The target is a nuclear transport factor 2 family protein from Streptomyces.

Target sequence: MSSASSSRNLQIVESLYHAYAEADLDSFYKDLSPDLTWIECDGFPTPGVFRNKEEVTDNVFAVLQRDWSHWQYELDHLIDAGDSVVAIGSYRGTHGRTAKSFSARAAHVWHLADGKIIRFEQFADTHPIQSATVA

Starting minibinder: DDEEEDEEFAQANIKKWLKAIRRAFKKKGLGADDENFDEERVFERFREKVEEKGATSPEEYQEAAFEVIKEFAKENGLTMSDVLAMLGFPF

Backbone model:
Amino acid sequence: MSSASSSRNLQIVESLYHAYAEADLDSFYKDLSPDLTWIECDGFPTPGVFRNKEEVTDNVFAVLQRDWSHWQYELDHLIDAGDSVVAIGSYRGTHGRTAKSFSARAAHVWHLADGKIIRFEQFADTHPIQSATVA
Amino acid sequence: DDEEEDEEFAQANIKKWLKAIRRAFKKKGLGADDENFDEERVFERFREKVEEKGATSPEEYQEAAFEVIKEFAKENGLTMSDVLAMLGFPF
Repeated sequence: MSSASSSRNLQIVESLYHAYAEADLDSFYKDLSPDLTWIECDGFPTPGVFRNKEEVTDNVFAVLQRDWSHWQYELDHLIDAGDSVVAIGSYRGTHGRTAKSFSARAAHVWHLADGKIIRFEQFADTHPIQSATVA
Repeated sequence: DDEEEDEEFAQANIKKWLKAIRRAFKKKGLGADDENFDEERVFERFREKVEEKGATSPEEYQEAAFEVIKEFAKENGLTMSDVLAMLGFPF
């Protein structure tokens, strides 16, 4: 039994995290569908539903860069769930104004169709993150 | 006072973003010198926007700063993606 199909979606998501690690936004966006649904969970600094890479750039990445002096997602491992890939990891960061640091467990759920990412769902332990924003 | 500290923090953020914008501008080959980068005007526009909005909270100062930075990047032919490539993008 070949694992090529499960390997394909897993490889796409692996490449996305490699692009993140290299700060290569073009490669990070390479396999995103033009009809993307990107969900940032309630309680995160950038909550909402965004529909394309421009909205994600402007409303998530740029806002986090504005408000946090350090912000890093640390990937633990990926779970191959067929048409989905789940990333298990942690956020770590330091708020720019308060100088408070946090660590928070997080999961990312990537949904794929035809080799393109059509949906991203983020789940995070938002209490430590929110606590870091309060002086 | 608290409003002065919030304004100074926002100005420090403007400096960080301007440094990134300058690097993005040079990388795209849009200018070999600093003549097109009137950074003093950016701080003037920030102060004007703070006054126009009646900004009093830390969030309002940061919003004013961010609006000015986005305007300045656009005026120089840069997208936010271009600028974030210089800073790394938080995810």

All structures here are predicted, and every binding outcome is computed from them rather than measured.

For the variant with tyrosine in place of the binder's Phe9 and tryptophan in place of Phe91, predicted affinity stays level. Tyr9 adds a hydrogen bond to the backbone of target Gly96. Trp91 occupies the same aromatic pocket as phenylalanine and also reaches target Leu16. Mutations carry forward only with a predicted gain, so the starting design remains the parent sequence.

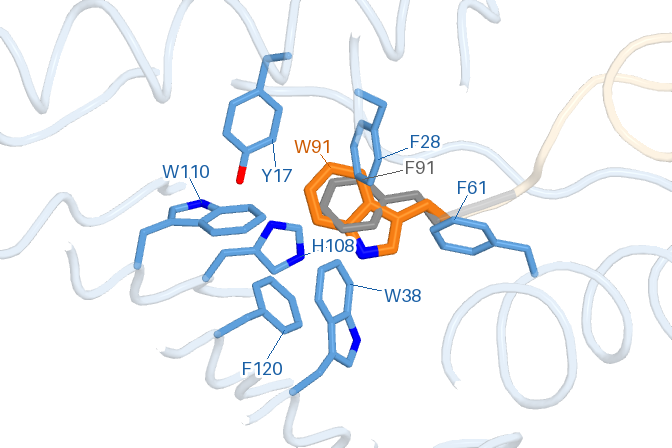
Tryptophan (orange, new) replaces Phe91 (gray, old) among target residues (blue) including Trp38 and Trp110. The close-ups each come from a single predicted structure, whose polar contacts are dashed; some don't hold up in repeat predictions, and the text doesn't count them.

The binder with tyrosine in place of Phe66 and lysine in place of Ala85 is expected to bind more avidly than the parent sequence. Tyr66 still rests against target Ala62 and Arg66, adding a hydrogen bond to the Asp58 backbone. Lys85 forms a salt bridge with target Asp26, where alanine had no lasting contact. Either could explain the gain, and both carry forward.

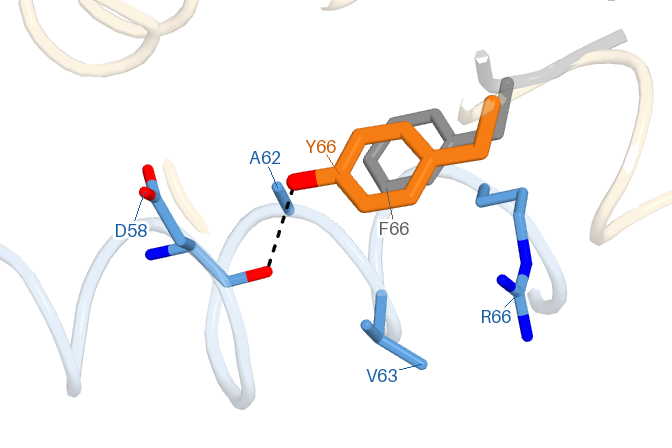
Tyrosine in place of Phe66, beside target Asp58, Ala62 and Arg66.

The variant with tyrosine in place of Phe89 and alanine in place of Pro90 is predicted to bind less avidly. Tyr89 keeps the same neighbours, but Ala90 loses proline's contacts with target Phe61 and Gln65. The cost could come from reduced packing or from a hydroxyl in largely nonpolar surroundings.

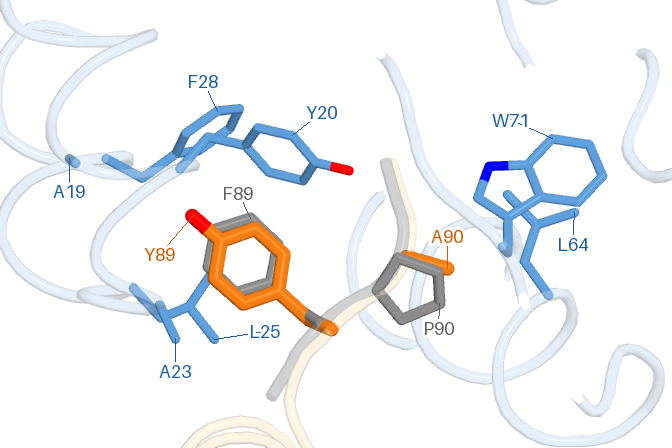
Tyrosine and alanine replace Phe89 and Pro90 near target Tyr20, Phe28 and Trp71.

With valine in place of Gly88 and arginine in place of Phe91, predicted affinity falls sharply. No reliable binding arrangement emerges, so the new contacts are unknown. Burying a charge in the aromatic pocket is probably costly, and branched valine may strain the loop.

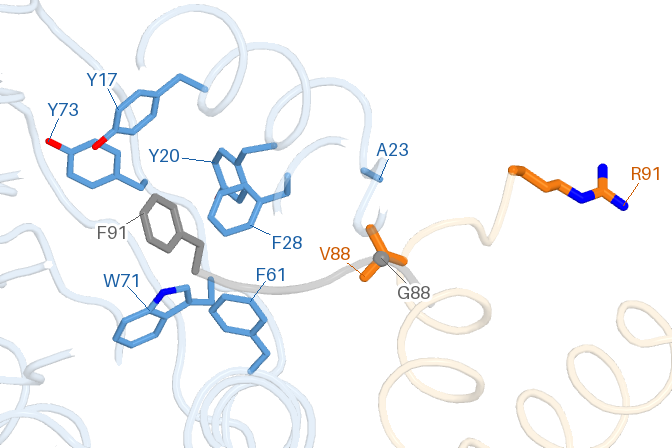
Arginine and valine replace Phe91 and Gly88, overlaid on the parent's pose near target Tyr20, Phe61 and Trp71.

The binder with isoleucine in place of Leu84 and serine in place of Phe91 should, by prediction, bind less avidly. Ile84 trades target Gln65 for Leu25. Ser91 only grazes target Ser69 and His70, and the binder shifts. A new salt bridge from binder Lys70 to target Asp58 apparently cannot compensate for the vacated pocket.

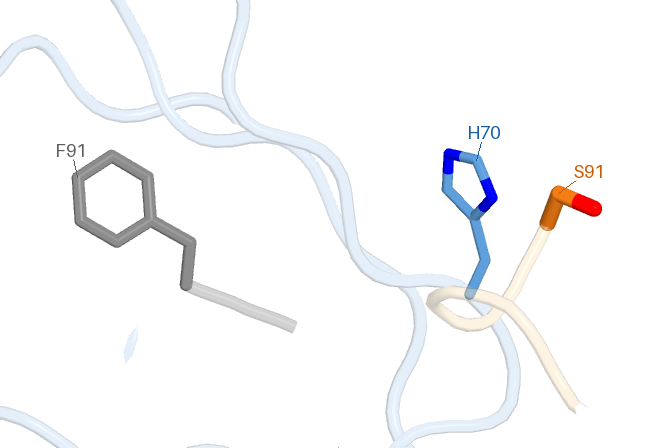
Serine in place of Phe91 near target His70, with the parent overlaid on the new pose.

The variant with arginine in place of Glu63 and leucine in place of Met80 is predicted to bind far less avidly. Leu80 preserves contact with target Asp58, but Arg63 brings a positive charge close to target Arg66, suggesting repulsion. Binder Trp17 also loses contact with that target arginine, and binder Tyr66 loses its hydrogen bond.

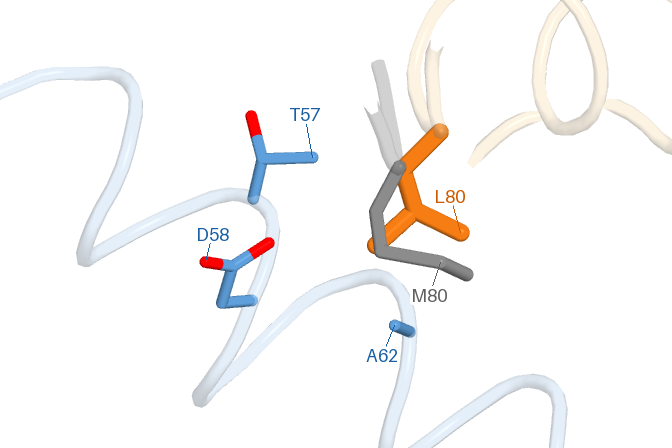
Leucine in place of Met80, beside target Thr57, Asp58 and Ala62.

For leucine in place of Gln62 with arginine in place of Tyr66, computed affinity drops steeply. Both original residues lie against target Arg66, and the variant cannot be placed with confidence. Losing the ring and bringing like charges together is a plausible cause.

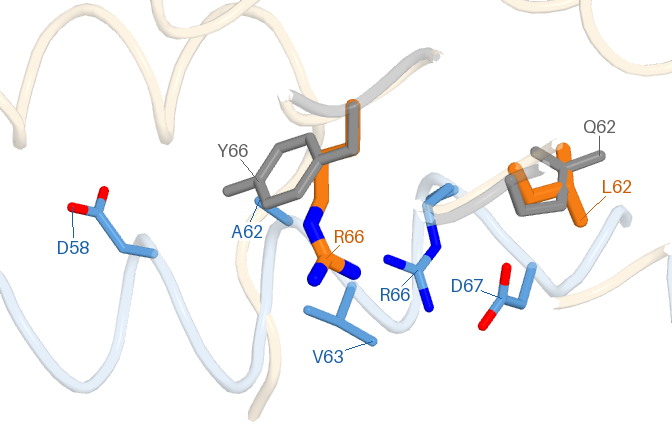
Arginine and leucine replace Tyr66 and Gln62, overlaid on the parent's pose near target Asp58, Arg66 and Asp67.

The binder with lysine in place of Asp6 and asparagine in place of Glu63 is expected to bind about as avidly as the parent sequence. Asn63 hydrogen-bonds to target Arg66, which glutamate only brushed, while Lys6 loses a faint contact with target Arg97. An extra hydrogen bond need not bring a net gain, and neither mutation is kept.

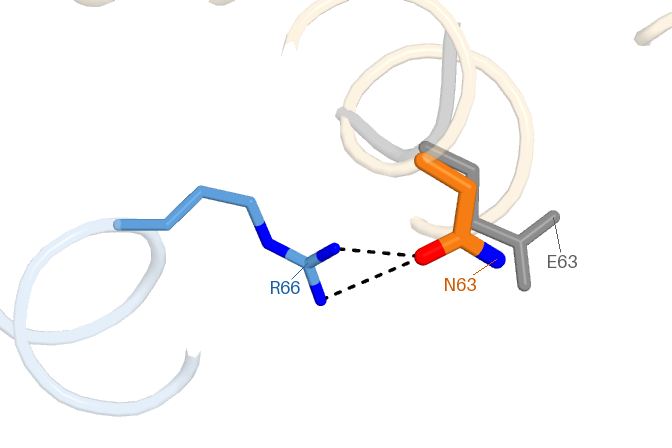
Asparagine in place of Glu63, beside target Arg66.

The variant with tyrosine in place of Phe9 and aspartate in place of Glu59 is predicted to bind more avidly. Tyr9 retains the ring's packing against target Gly96 and Arg97 and hydrogen-bonds to the Gly96 backbone. Asp59 gives up a marginal contact with that arginine. Tyrosine seems the likelier contributor, though it is not tested alone. Both enter the parent sequence.

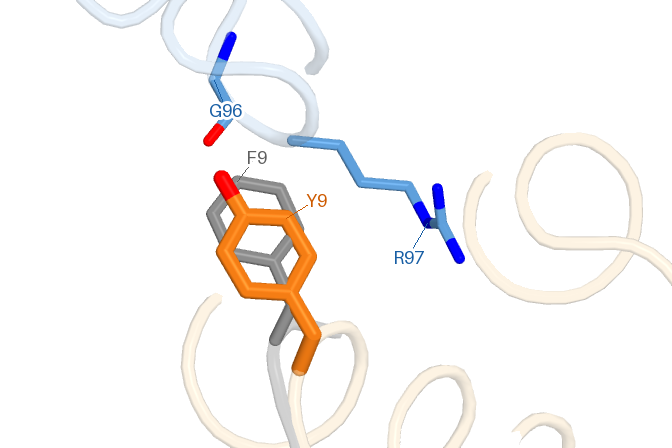
Tyrosine in place of Phe9, beside target Gly96 and Arg97.

With tyrosine in place of Asp6 and proline in place of Phe89, modelled affinity falls greatly. Tyr6 gains packing against target Arg97, and Pro89 touches the same residues as phenylalanine, but binder Tyr9 and Tyr66 lose their hydrogen bonds to the target backbone. Proline may cover the hydrophobic patch less fully or distort the loop.

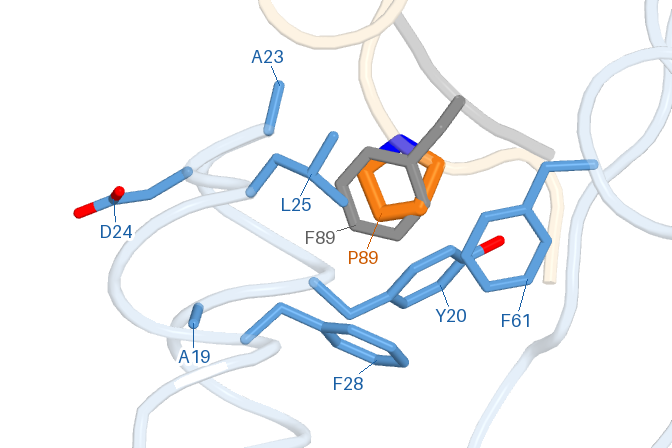
Proline in place of Phe89, near target Tyr20, Leu25 and Phe28.

The binder with glycine in place of Pro90 and histidine in place of Phe91 is expected to bind far less avidly. Extensive packing gives way to glancing contacts around target Trp71, and binder Phe89 loses target Phe28. A more flexible loop ending in a smaller, more polar ring seems unable to hold the pocket.

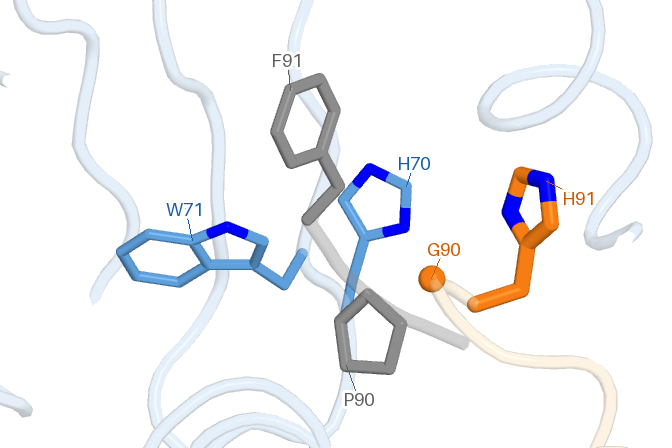
Histidine and glycine replace Phe91 and Pro90 near target His70 and Trp71, with the parent overlaid on the new pose.

The variant with glutamine in place of Gly88 and histidine in place of Phe91 is predicted to bind much less avidly. Gln88 finds no stable partner, and His91 again sits outside the pocket. Binder Pro90 loses target Phe61 and Leu64, which suggests that these loop residues depend on one another for positioning.

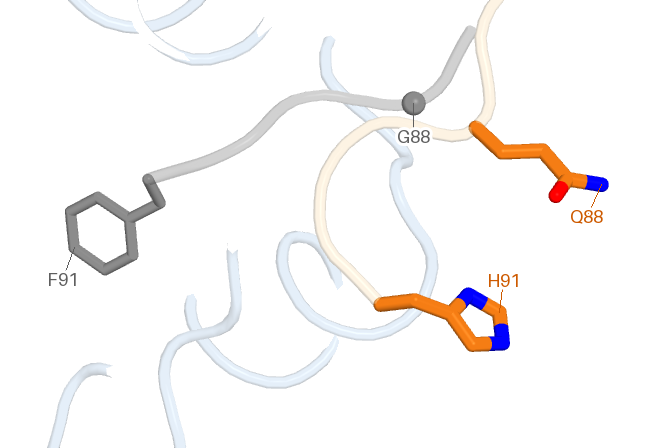
Histidine and glutamine replace Phe91 and Gly88, with the parent overlaid on the new pose.

For methionine in place of Leu84 with tyrosine in place of Phe89, predicted affinity falls sharply. Met84 exchanges target Gln65 for Leu25, while Tyr89 adds target Asp24 to its neighbours. These contacts do not explain so large a loss, although both variants containing Tyr89 fare poorly.

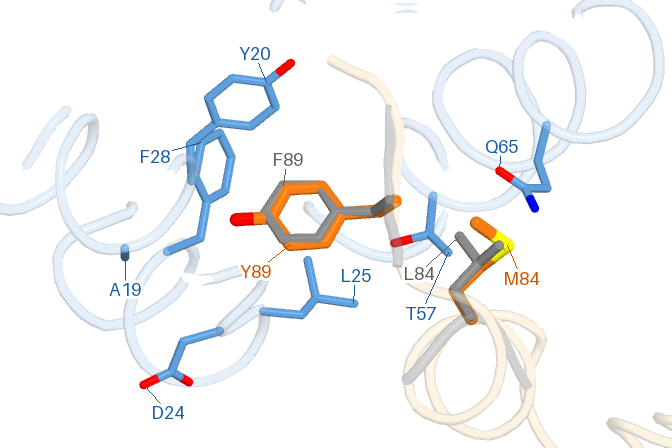
Tyrosine and methionine replace Phe89 and Leu84 near target Asp24, Leu25 and Gln65.

The binder with histidine in place of Tyr66 and glutamine in place of Gly88 should, as modelled, bind far less avidly. His66 stays against target Ala62 and Arg66 but lacks the hydrogen bond to Asp58. Gln88, like glycine, scarcely meets the target. The missing bond may matter, as may the loss of glycine's backbone freedom.

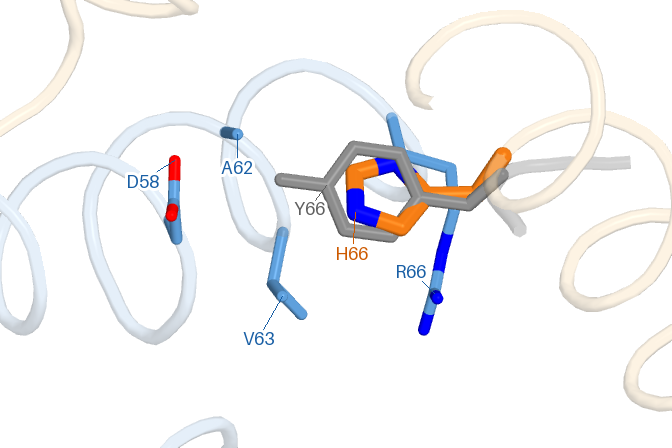
Histidine in place of Tyr66, beside target Asp58, Ala62 and Arg66.

The variant with asparagine in place of Glu63 and tryptophan in place of Phe91 is predicted to bind less avidly. Asn63 again bonds to target Arg66, and Trp91 fills the pocket with additional backbone hydrogen bonds, but binder Pro90 loses target Phe61. The larger ring may fit only at its neighbour's expense.

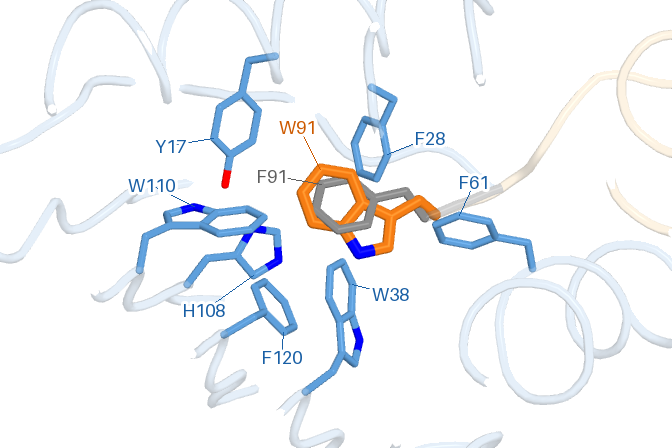
Tryptophan in place of Phe91, among target Trp38, Phe61 and Trp110.

With tyrosine in place of Asp6 and phenylalanine in place of Trp17, predicted affinity rises. Tyr6 lies against target Arg97, which aspartate hardly reached. Phe17 keeps target Gln65 and Arg66 but releases Ala62. Binder Asn13 and Gln62 gain hydrogen bonds to the target's Arg66 backbone and Asp67, respectively, although binder Tyr9 loses its own. The smaller ring at position 17 may let the helices settle differently. Both mutations carry forward.

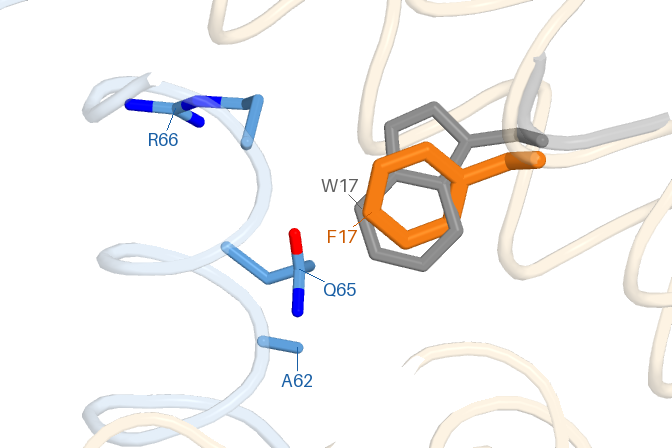
Phenylalanine in place of Trp17, beside target Ala62, Gln65 and Arg66.

The binder with glycine in place of Ala65 and alanine in place of Pro90 is expected to bind about as avidly as the parent sequence, which is retained. Position 65 has no lasting target contact either way. Ala90 again loses target Phe61 and Gln65, hinting that tyrosine was the costlier half of the earlier Tyr89 and Ala90 pair.

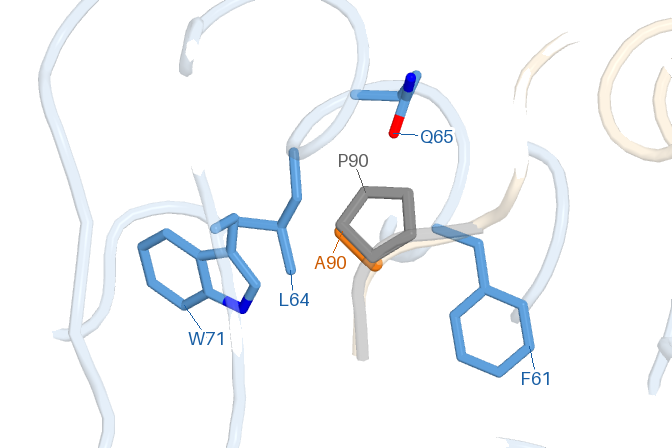
Alanine in place of Pro90, near target Phe61, Leu64, Gln65 and Trp71.

The best design carries Tyr6, Tyr9, Phe17, Asp59, Tyr66 and Lys85, and is predicted to bind far more avidly than the starting design.

Final sequence: DDEEEYEEYAQANIKKFLKAIRRAFKKKGLGADDENFDEERVFERFREKVEEKGATSPDEYQEAAYEVIKEFAKENGLTMSDVLKMLGFPF

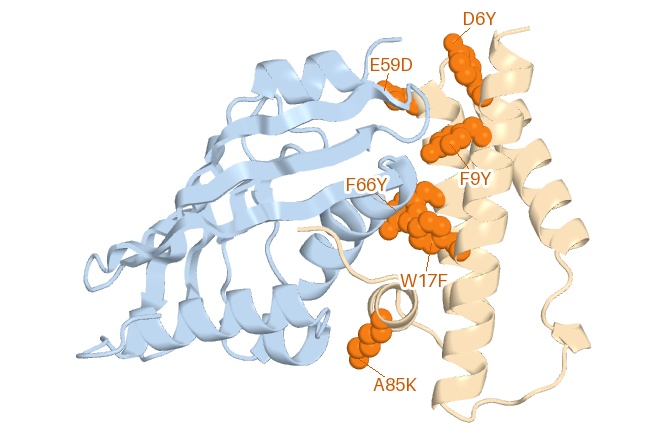
The final complex, with the target pale blue, the binder pale orange and mutated side chains as orange spheres.

The predictions favor a binder whose terminal loop places Phe91 in the target pocket lined by Tyr17, Tyr20, Phe28, Trp38, Phe61, His108, Trp110 and Phe120. Variants with tryptophan there at best break even, while those with polar or charged replacements lose ground. Binder Phe89 and Leu84 cover the adjoining hydrophobic surface. Gly88 appears worth preserving, whereas position 90 can accept alanine in at least one setting.

Along the binder's helices, the predictions favor aromatic rings supported by polar contacts: tyrosines at 6 and 9 against target Arg97, phenylalanine at 17 against target Gln65 and Arg66, tyrosine at 66 reaching the target's Asp58 backbone, and lysine at 85 opposite target Asp26. These mutations arrive in pairs, so their individual contributions remain uncertain. The changes to avoid are positive charge near target Arg66, tyrosine or proline at binder position 89, and anything that leaves the aromatic pocket empty.